# Reviewing changes to a minibinder against a Listeria LuxR family regulator

The target is a LuxR family transcriptional regulator from Listeria.

Target sequence: MNIDNICASKLKAIIISEIKNNHYETLRYVLFSEKDMTPFAVHLFWEDGNFIVNSRDERSYVVGKSFEFNSFEEAKEKFFRTLFLSVKRNRSDVEEGYQADYPSPLWQK

Starting binder sequence: MEPDYDEDELEDYMEDVEERVLDGEMTREEIAEALAIAERAASRFPNSRGMVPHLALLMRLLRRRLAR

Predicted structure:
């Protein structure tokens, strides 16, 4: 909460560039807006001296651990790993005839 | 996983299991063992707001794989 807007904008730009490089543009992710209620979103934000990475469910409640990092690079790595696993899980669910978390071209049949 | 694991260790374990099962790197016996571990963990922390839903999702995945 003491990270300034200019610093947050620079960090957002880094992440968005990597989102594009991985073709993750249609995934639900939220950067530095921890009160965003988008269901199933993967979050990265700053709180109380740490970068936080967590995930939301269909009701936008946090699922599992809120991971804390004092390094942006470590938080970014966890953030992208979380997205990677969500793609892998949703592809597997669709392949086996189960419903995905939400519609996305990344797991269309 | 250590028999007296904490919440951080459980989350790390769960993520590892999820990745391995989705990659097809677990035998049916390994999946059944992971499911038993997850079920015991769920009984240990029945009121944990974050852990309960994460364990439920993992157990669902593991059960679906065993039904294949």
């Amino acid at each position: 909460m003491n990270i300034d807007n200019i610093c947050a904008s620079k960090l957002k730009a880094i992440i968005i560039s990597e989102i594009k490089n991985n073709h993750y543009e249609t995934l639900r992710y939220v950067l530095f807006s921890e009160k965003d209620m988008t269901p199933f979103a993967v979050h990265l934000f700053w709180e109380d001296g740490n970068f936080i990475v967590n995930s939301r469910d269909e009701r936008s409640y946090v699922v599992g651990k809120s991971f804390e990092f004092n390094s942006f690079e470590e938080a970014k790595e966890k953030f992208f790993r979380t997205l990677f696993l969500s793609v892998k899980r949703n592809r597997s669910d669709v392949e086996e005839g189960y419903q995905a978390d939400y519609p996305s071209p990344l797991w269309q049949k | 996983m250590e028999p007296d694991y904490d919440e951080d260790e459980l989350e790390d374990y769960m993520e590892d299991v999820e990745e391995r099962v989705l990659d097809g790197e677990m035998t049916r016996e390994e999946i059944a063992e992971a499911l038993a571990i997850a079920e015991r963990a769920a009984s240990r922390f029945p009121n944990s707001r974050g852990m309960v839903p994460h364990l439920a999702l993992l157990m669902r995945l593991l059960r679906r794989r065993l039904a294949r």

All structures and effects on binding here are computed predictions, plausible but not measured.

## D23N

The starting binder is the first working design, and its Asp23, in helix 1, forms a salt bridge with target Lys88. Under D23N, predicted affinity holds steady. Asn23 only grazes target Phe84 and Lys88, so this bridge appears dispensable. The change is not kept.

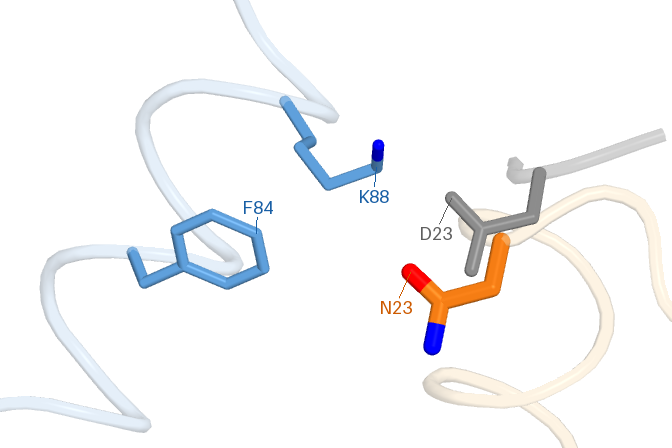
D23N beside target Phe84 and Lys88, with the old side chain gray, the new one orange and target residues blue. Only one of the repeated predictions is pictured each time, with dashes for its possible hydrogen bonds; a bond that most other predictions lack is treated as absent in the text.

## E18I

Binder Glu18, in helix 1, pairs with target Arg89. With E18I, modelled binding stays level with the working design. Ile18 makes no lasting target contact, but binder Leu57 now rests against Arg89, and binder Arg60 lies near that like charge. The new packing may offset the lost bridge. Glu18 stays.

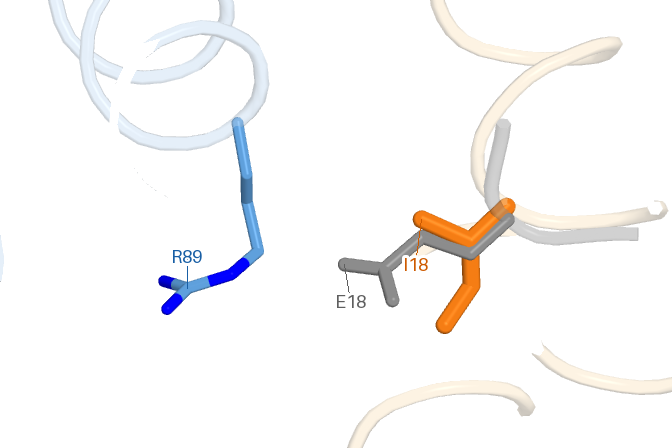
E18I beside target Arg89.

## E19F/L22A

In helix 1, binder Glu19 bridges to target Arg81 and touches Leu85, while binder Leu22 lies against target Lys88 and Arg89. For E19F/L22A, the predicted verdict is strongly unfavorable, and both changes are dropped. The mutant cannot be placed reliably on the target, so its contacts are unknown. Losing a charge pair and leucine's bulk together may be responsible, but neither change can be singled out.

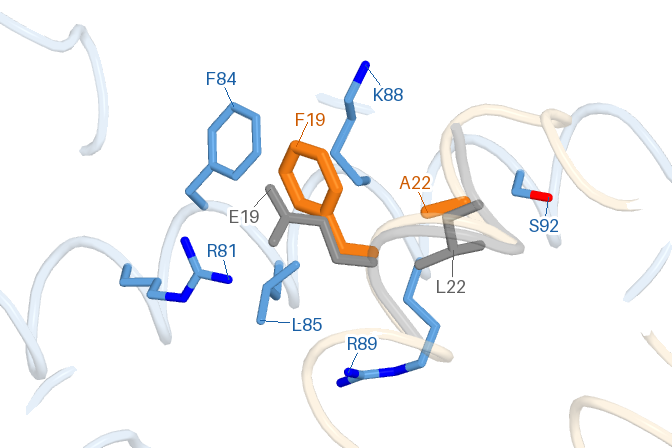
E19F/L22A with target Arg81, Phe84, Leu85, Lys88, Arg89 and Ser92.

## E11D/E15A

Also in helix 1, binder Glu11 lies against target Gly64 and Lys65 and hydrogen-bonds to the latter's backbone. Binder Glu15 bridges to target Lys78 and Arg81. Mutant E11D/E15A is predicted to bind like the working design, and is not kept.

Asp11 retains only the packing against Lys65, and Ala15 brushes target Phe67. Shifts elsewhere may compensate: binder Asp23 pairs with target Arg81, while binder Leu22 meets target Leu85 and trades its packing against Lys88 for a backbone hydrogen bond.

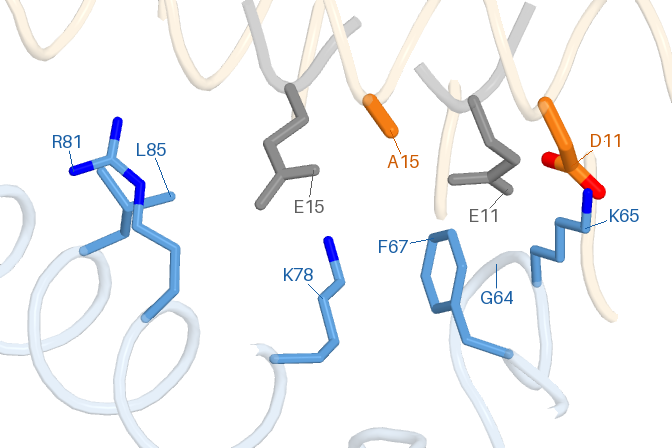
E11D/E15A with target Gly64, Lys65, Phe67, Lys78, Arg81 and Leu85.

## E18Q/R68K

Binder Glu18 pairs with target Arg89, and the binder's terminal Arg68 with target Glu96. Together, the E18Q/R68K changes are neutral for predicted binding. Both bridges fade to glancing contacts. Binder His54 also loses target Val63, and binder Arg65 its hydrogen bond to target Ser92, while binder Leu57 gains contact with Arg89. Neither bridge seems essential, and the working design stands.

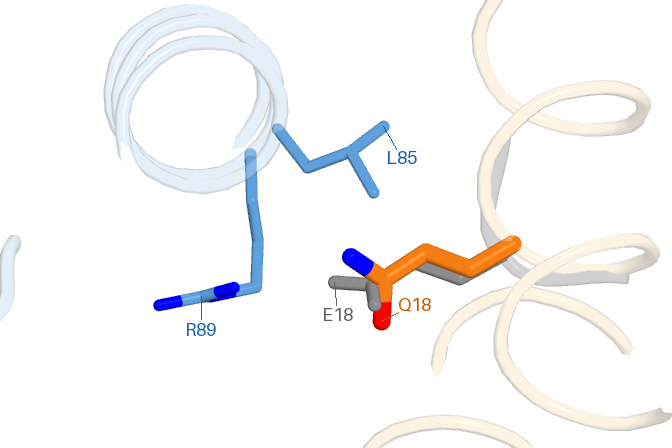
E18Q beside target Leu85 and Arg89.

## D8P

Binder Asp8, early in helix 1, forms a salt bridge with target Lys65. Under D8P, predicted affinity goes down, so Asp8 stays. Pro8 scarcely reaches the lysine. The cost need not come from the lost bridge, since proline also restricts the backbone and may disturb the start of the helix.

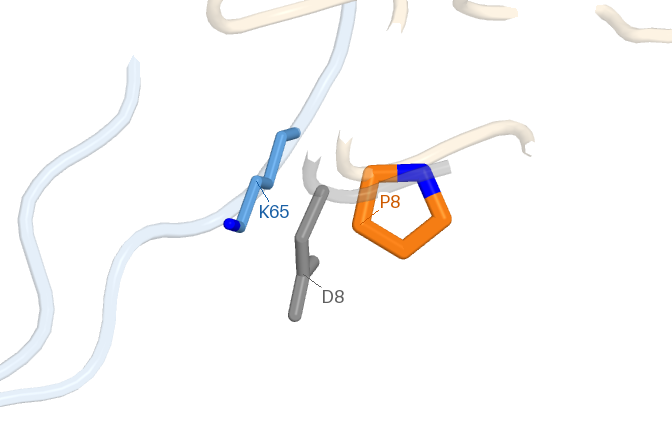
D8P beside target Lys65.

## E11R

Binder Glu11 sits against the target's Gly64–Lys65 loop and bonds to its backbone. With E11R, modelled binding deteriorates versus the working design, and the change is dropped. No dependable bound arrangement emerges. A long, positive side chain plausibly fits poorly beside target Lys65, where the shorter, acidic aspartate is tolerated alongside E15A.

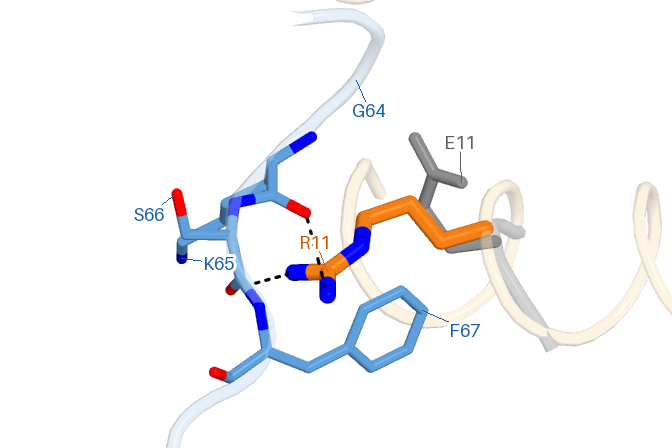
E11R with target Gly64, Lys65, Ser66 and Phe67.

## E11R/D23N

This mutant alters both binder Glu11, at the target loop, and binder Asp23, the partner of target Lys88. For E11R/D23N, the computed verdict is strongly unfavorable, and neither change is kept. Its placement is too uncertain to read contacts from. The Asp23 bridge, dispensable alone, may matter more once the hold on the loop is disturbed.

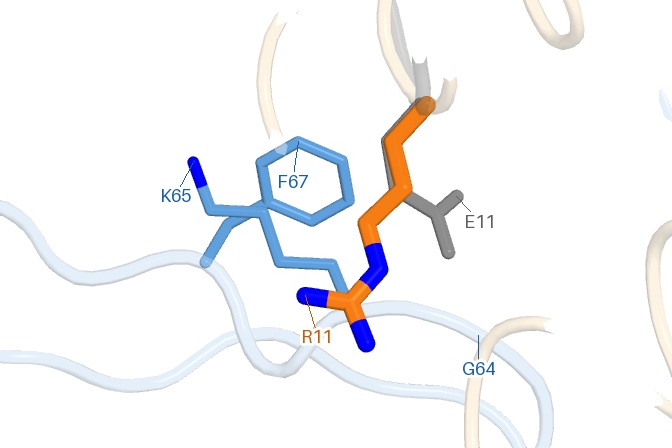
E11R in the double mutant, laid onto the earlier design's pose, with target Gly64, Lys65 and Phe67.

## E15A

Binder Glu15, which bridges to target Lys78 and Arg81, now changes alone. Mutant E15A is modelled as equivalent to the working design. Ala15 has no persistent target contact, suggesting that these bridges add little, perhaps because water solvates the separated charges about as well. Glu15 stays.

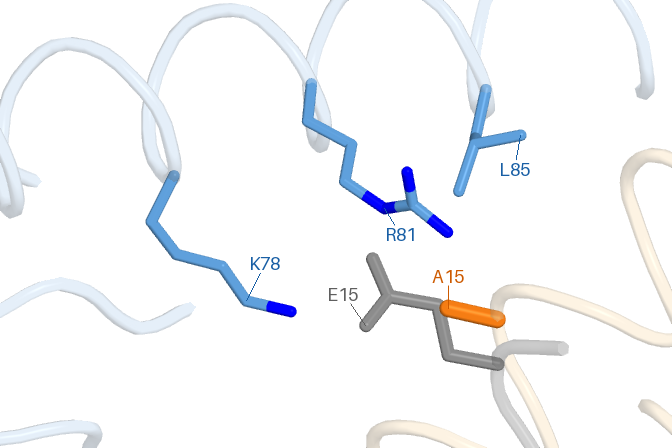
E15A with target Lys78, Arg81 and Leu85.

## R65Y

Binder Arg65, in helix 3, hydrogen-bonds to target Ser92 and pairs with Glu96. The R65Y change is neutral for predicted binding and is not adopted. Tyr65 loses the salt bridge but keeps the bond to Ser92, which may be enough to match arginine.

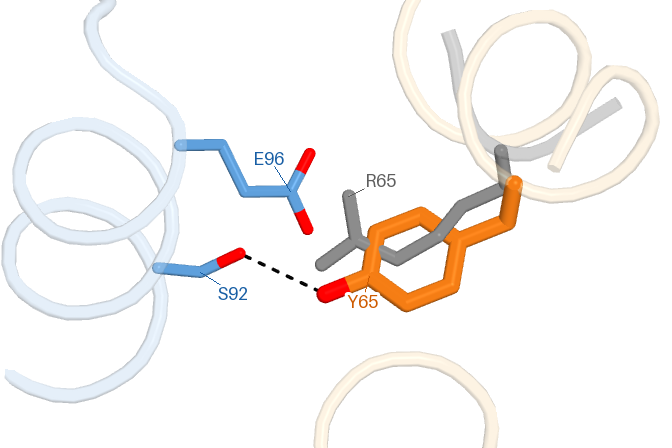
R65Y beside target Ser92 and Glu96.

## R65K

The same binder arginine, facing target Ser92 and Glu96, becomes lysine. Under R65K, predicted affinity goes up sharply. Binder Lys65 keeps both the hydrogen bond and the salt bridge, and also packs against Glu96. Its shorter side chain probably fits this spacing better while preserving the charge. R65K enters the working design.

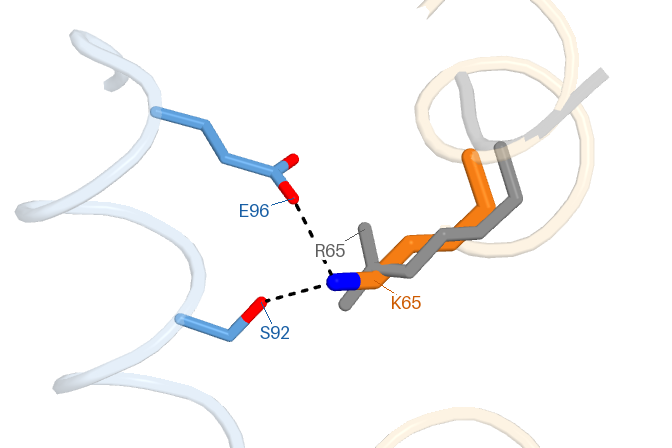
R65K beside target Ser92 and Glu96.

## E7Q

Binder Glu7, in helix 1, has no stable contact with the target. With E7Q, computed binding deteriorates versus the working design, so Glu7 stays. Gln7 has no stable contact either, leaving the loss unexplained by the interface.

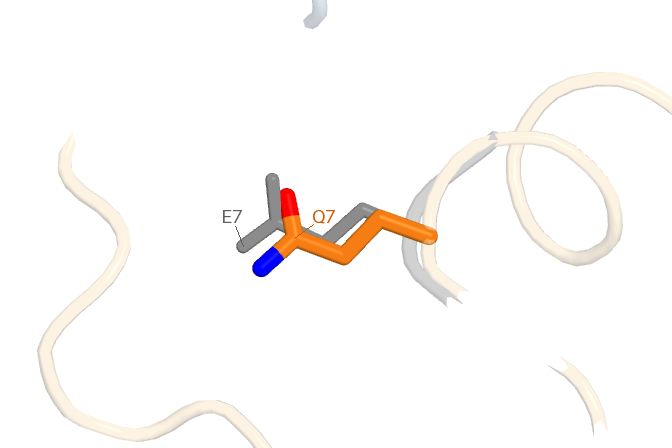
E7Q, with no target residue near enough to draw.

## E19I

Binder Glu19 pairs with target Arg81 and touches Leu85. For E19I, the predicted verdict is unfavorable, and the change is dropped. Ile19 keeps the Leu85 contact but gives up the bridge without gaining a partner, which likely accounts for the decline. Its β-branched side chain is also less suited to a helix.

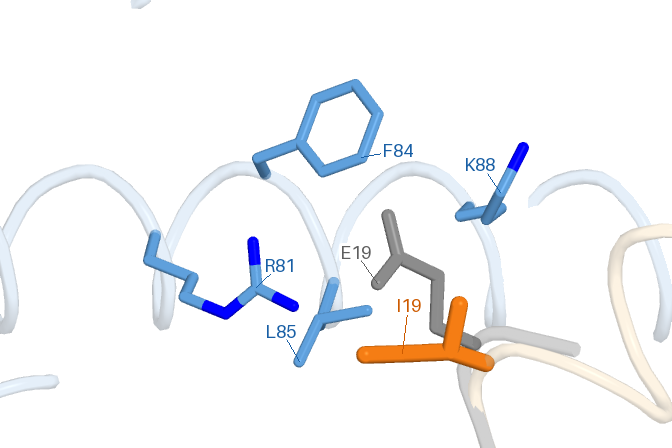
E19I with target Arg81, Phe84, Leu85 and Lys88.

## G50F

Binder Gly50, in helix 3, makes a backbone-to-backbone hydrogen bond with target Gly64. Mutant G50F is predicted to be a severely compromised binder, and is discarded. Phe50 lies against target Gly64 and Lys65, but the hydrogen bond is gone. Glycine probably lets the backbones approach more closely than a bulky ring allows.

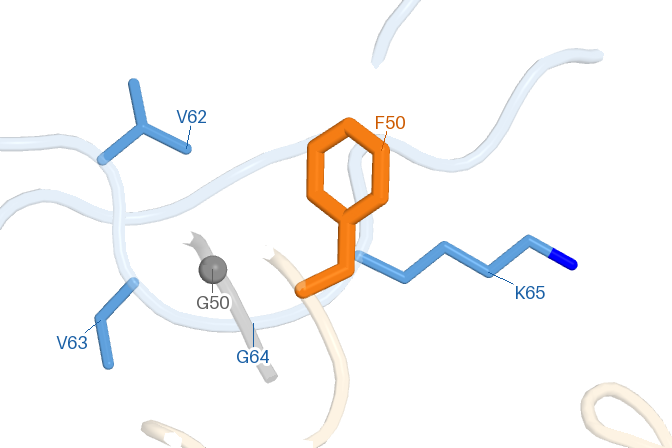
G50F with target Val62, Val63, Gly64 and Lys65.

## E19M/P53I

Binder Glu19 contacts target Arg81 and Leu85, while binder Pro53, in helix 3, only skims target Val62 and Val63. The E19M/P53I changes help predicted binding, and both join R65K in the working design.

Met19 gives up the bridge and packs against target Phe84 and Leu85, and Ile53 reaches target Asp57, Tyr61 and Val63. Binder Glu18, Arg49 and Met51 gain contacts with target Leu85, Tyr61 and Gly64, respectively. Broader nonpolar packing is the likely benefit, though each change's share is unknown.

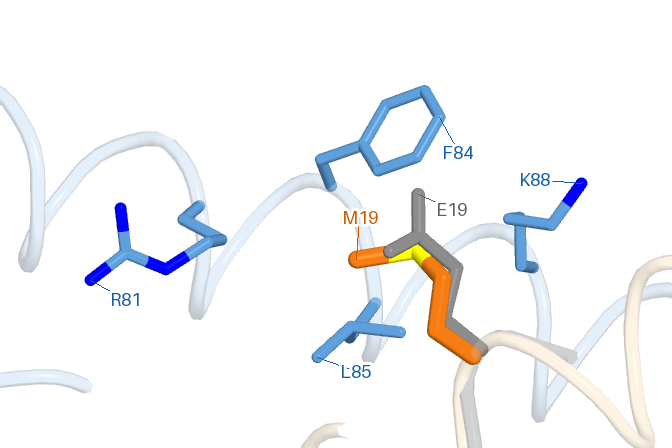
E19M with target Arg81, Phe84, Leu85 and Lys88.

## H54T

Binder His54, in helix 3, rests on target Val63 and Gly64. Under H54T, predicted affinity goes down steeply, so His54 stays. Thr54 touches the same residues, but binder Met51 loses contact with Gly64. The histidine ring may help seat the helix against the loop, although the contacts only partly explain so large a drop.

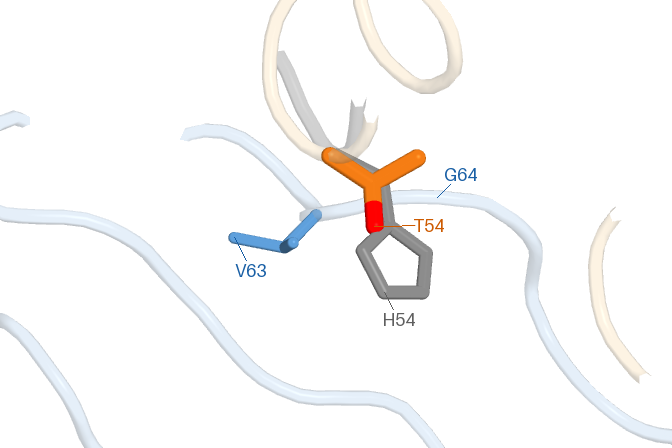
H54T beside target Val63 and Gly64.

## D8K/E18K

Two binder charges are reversed: Asp8, paired with target Lys65, and Glu18, which bridges to target Arg89 and touches Leu85. With D8K/E18K, modelled binding holds steady, and the working design stands.

Lys8 has no lasting contact, and Lys18 just brushes Leu85. Binder Leu61 now packs against Arg89, perhaps compensating, while binder Arg60 lies near that like charge. Both bridges seem dispensable, which points to proline's backbone effect as the likelier problem in D8P.

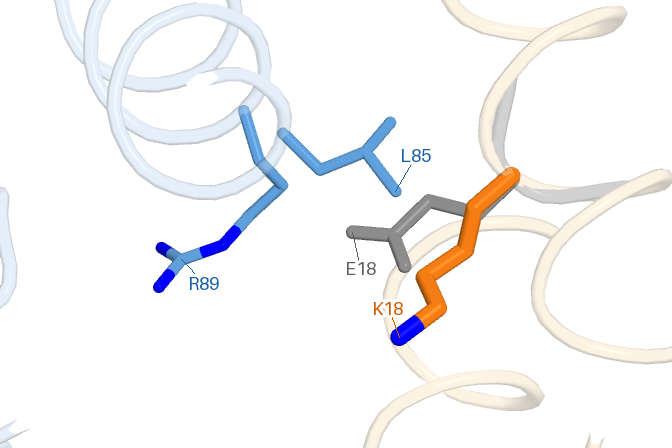
E18K beside target Leu85 and Arg89.

## M19F/L57M

Binder Met19 lies against target Phe84 and Leu85, and binder Leu57, in helix 3, against target Val63. Mutant M19F/L57M is predicted to match the working design, and is not kept. Phe19 retains both partners and adds target Arg81, while Met57 still meets Val63. Both sites seem to accept another large nonpolar residue. This casts suspicion on L22A in E19F/L22A, though the surrounding sequences differ.

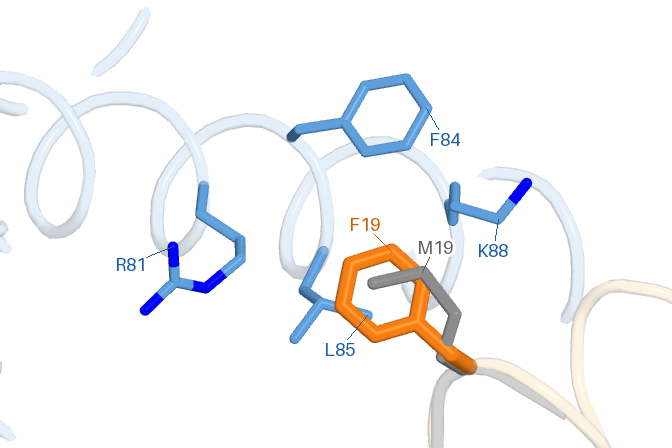
M19F with target Arg81, Phe84, Leu85 and Lys88.

## E19M/P53I/R65K and what the target favors

The best design overall carries E19M/P53I/R65K. It is predicted to bind far better than the start, with a confidently modelled interface.

Final sequence: MEPDYDEDELEDYMEDVEMRVLDGEMTREEIAEALAIAERAASRFPNSRGMVIHLALLMRLLRRKLAR

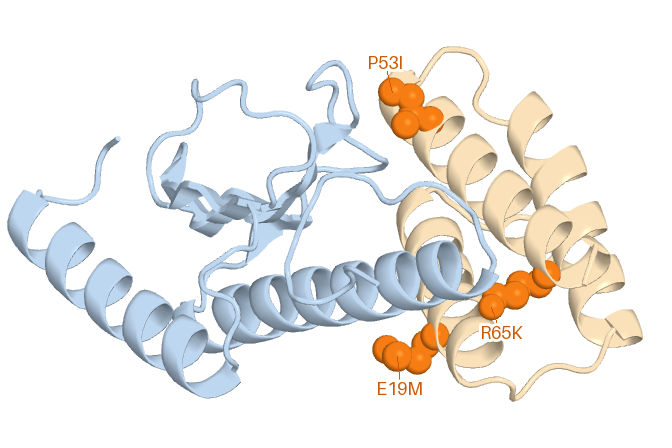
The final complex, with the target pale blue, the binder pale orange and the side chains that differ from the start as orange spheres.

The predictions favor a close fit to the target's Tyr61–Lys65 loop. On the binder, that means glycine at 50 for the backbone hydrogen bond, histidine at 54 and an acidic residue at 11. Isoleucine at 53 is favored together with methionine at 19, which covers target Phe84 and Leu85. Lysine at binder position 65, facing target Ser92 and Glu96, gives the clearest single gain, and binder Leu22 is prudent to retain.

The salt bridges from binder positions 8, 15, 18, 23 and 68 appear negotiable, though losses may compound. The predictions argue against proline at 8, arginine at 11, isoleucine at 19, a bulky ring at 50, threonine at 54 and, for reasons the contacts do not reveal, glutamine at 7.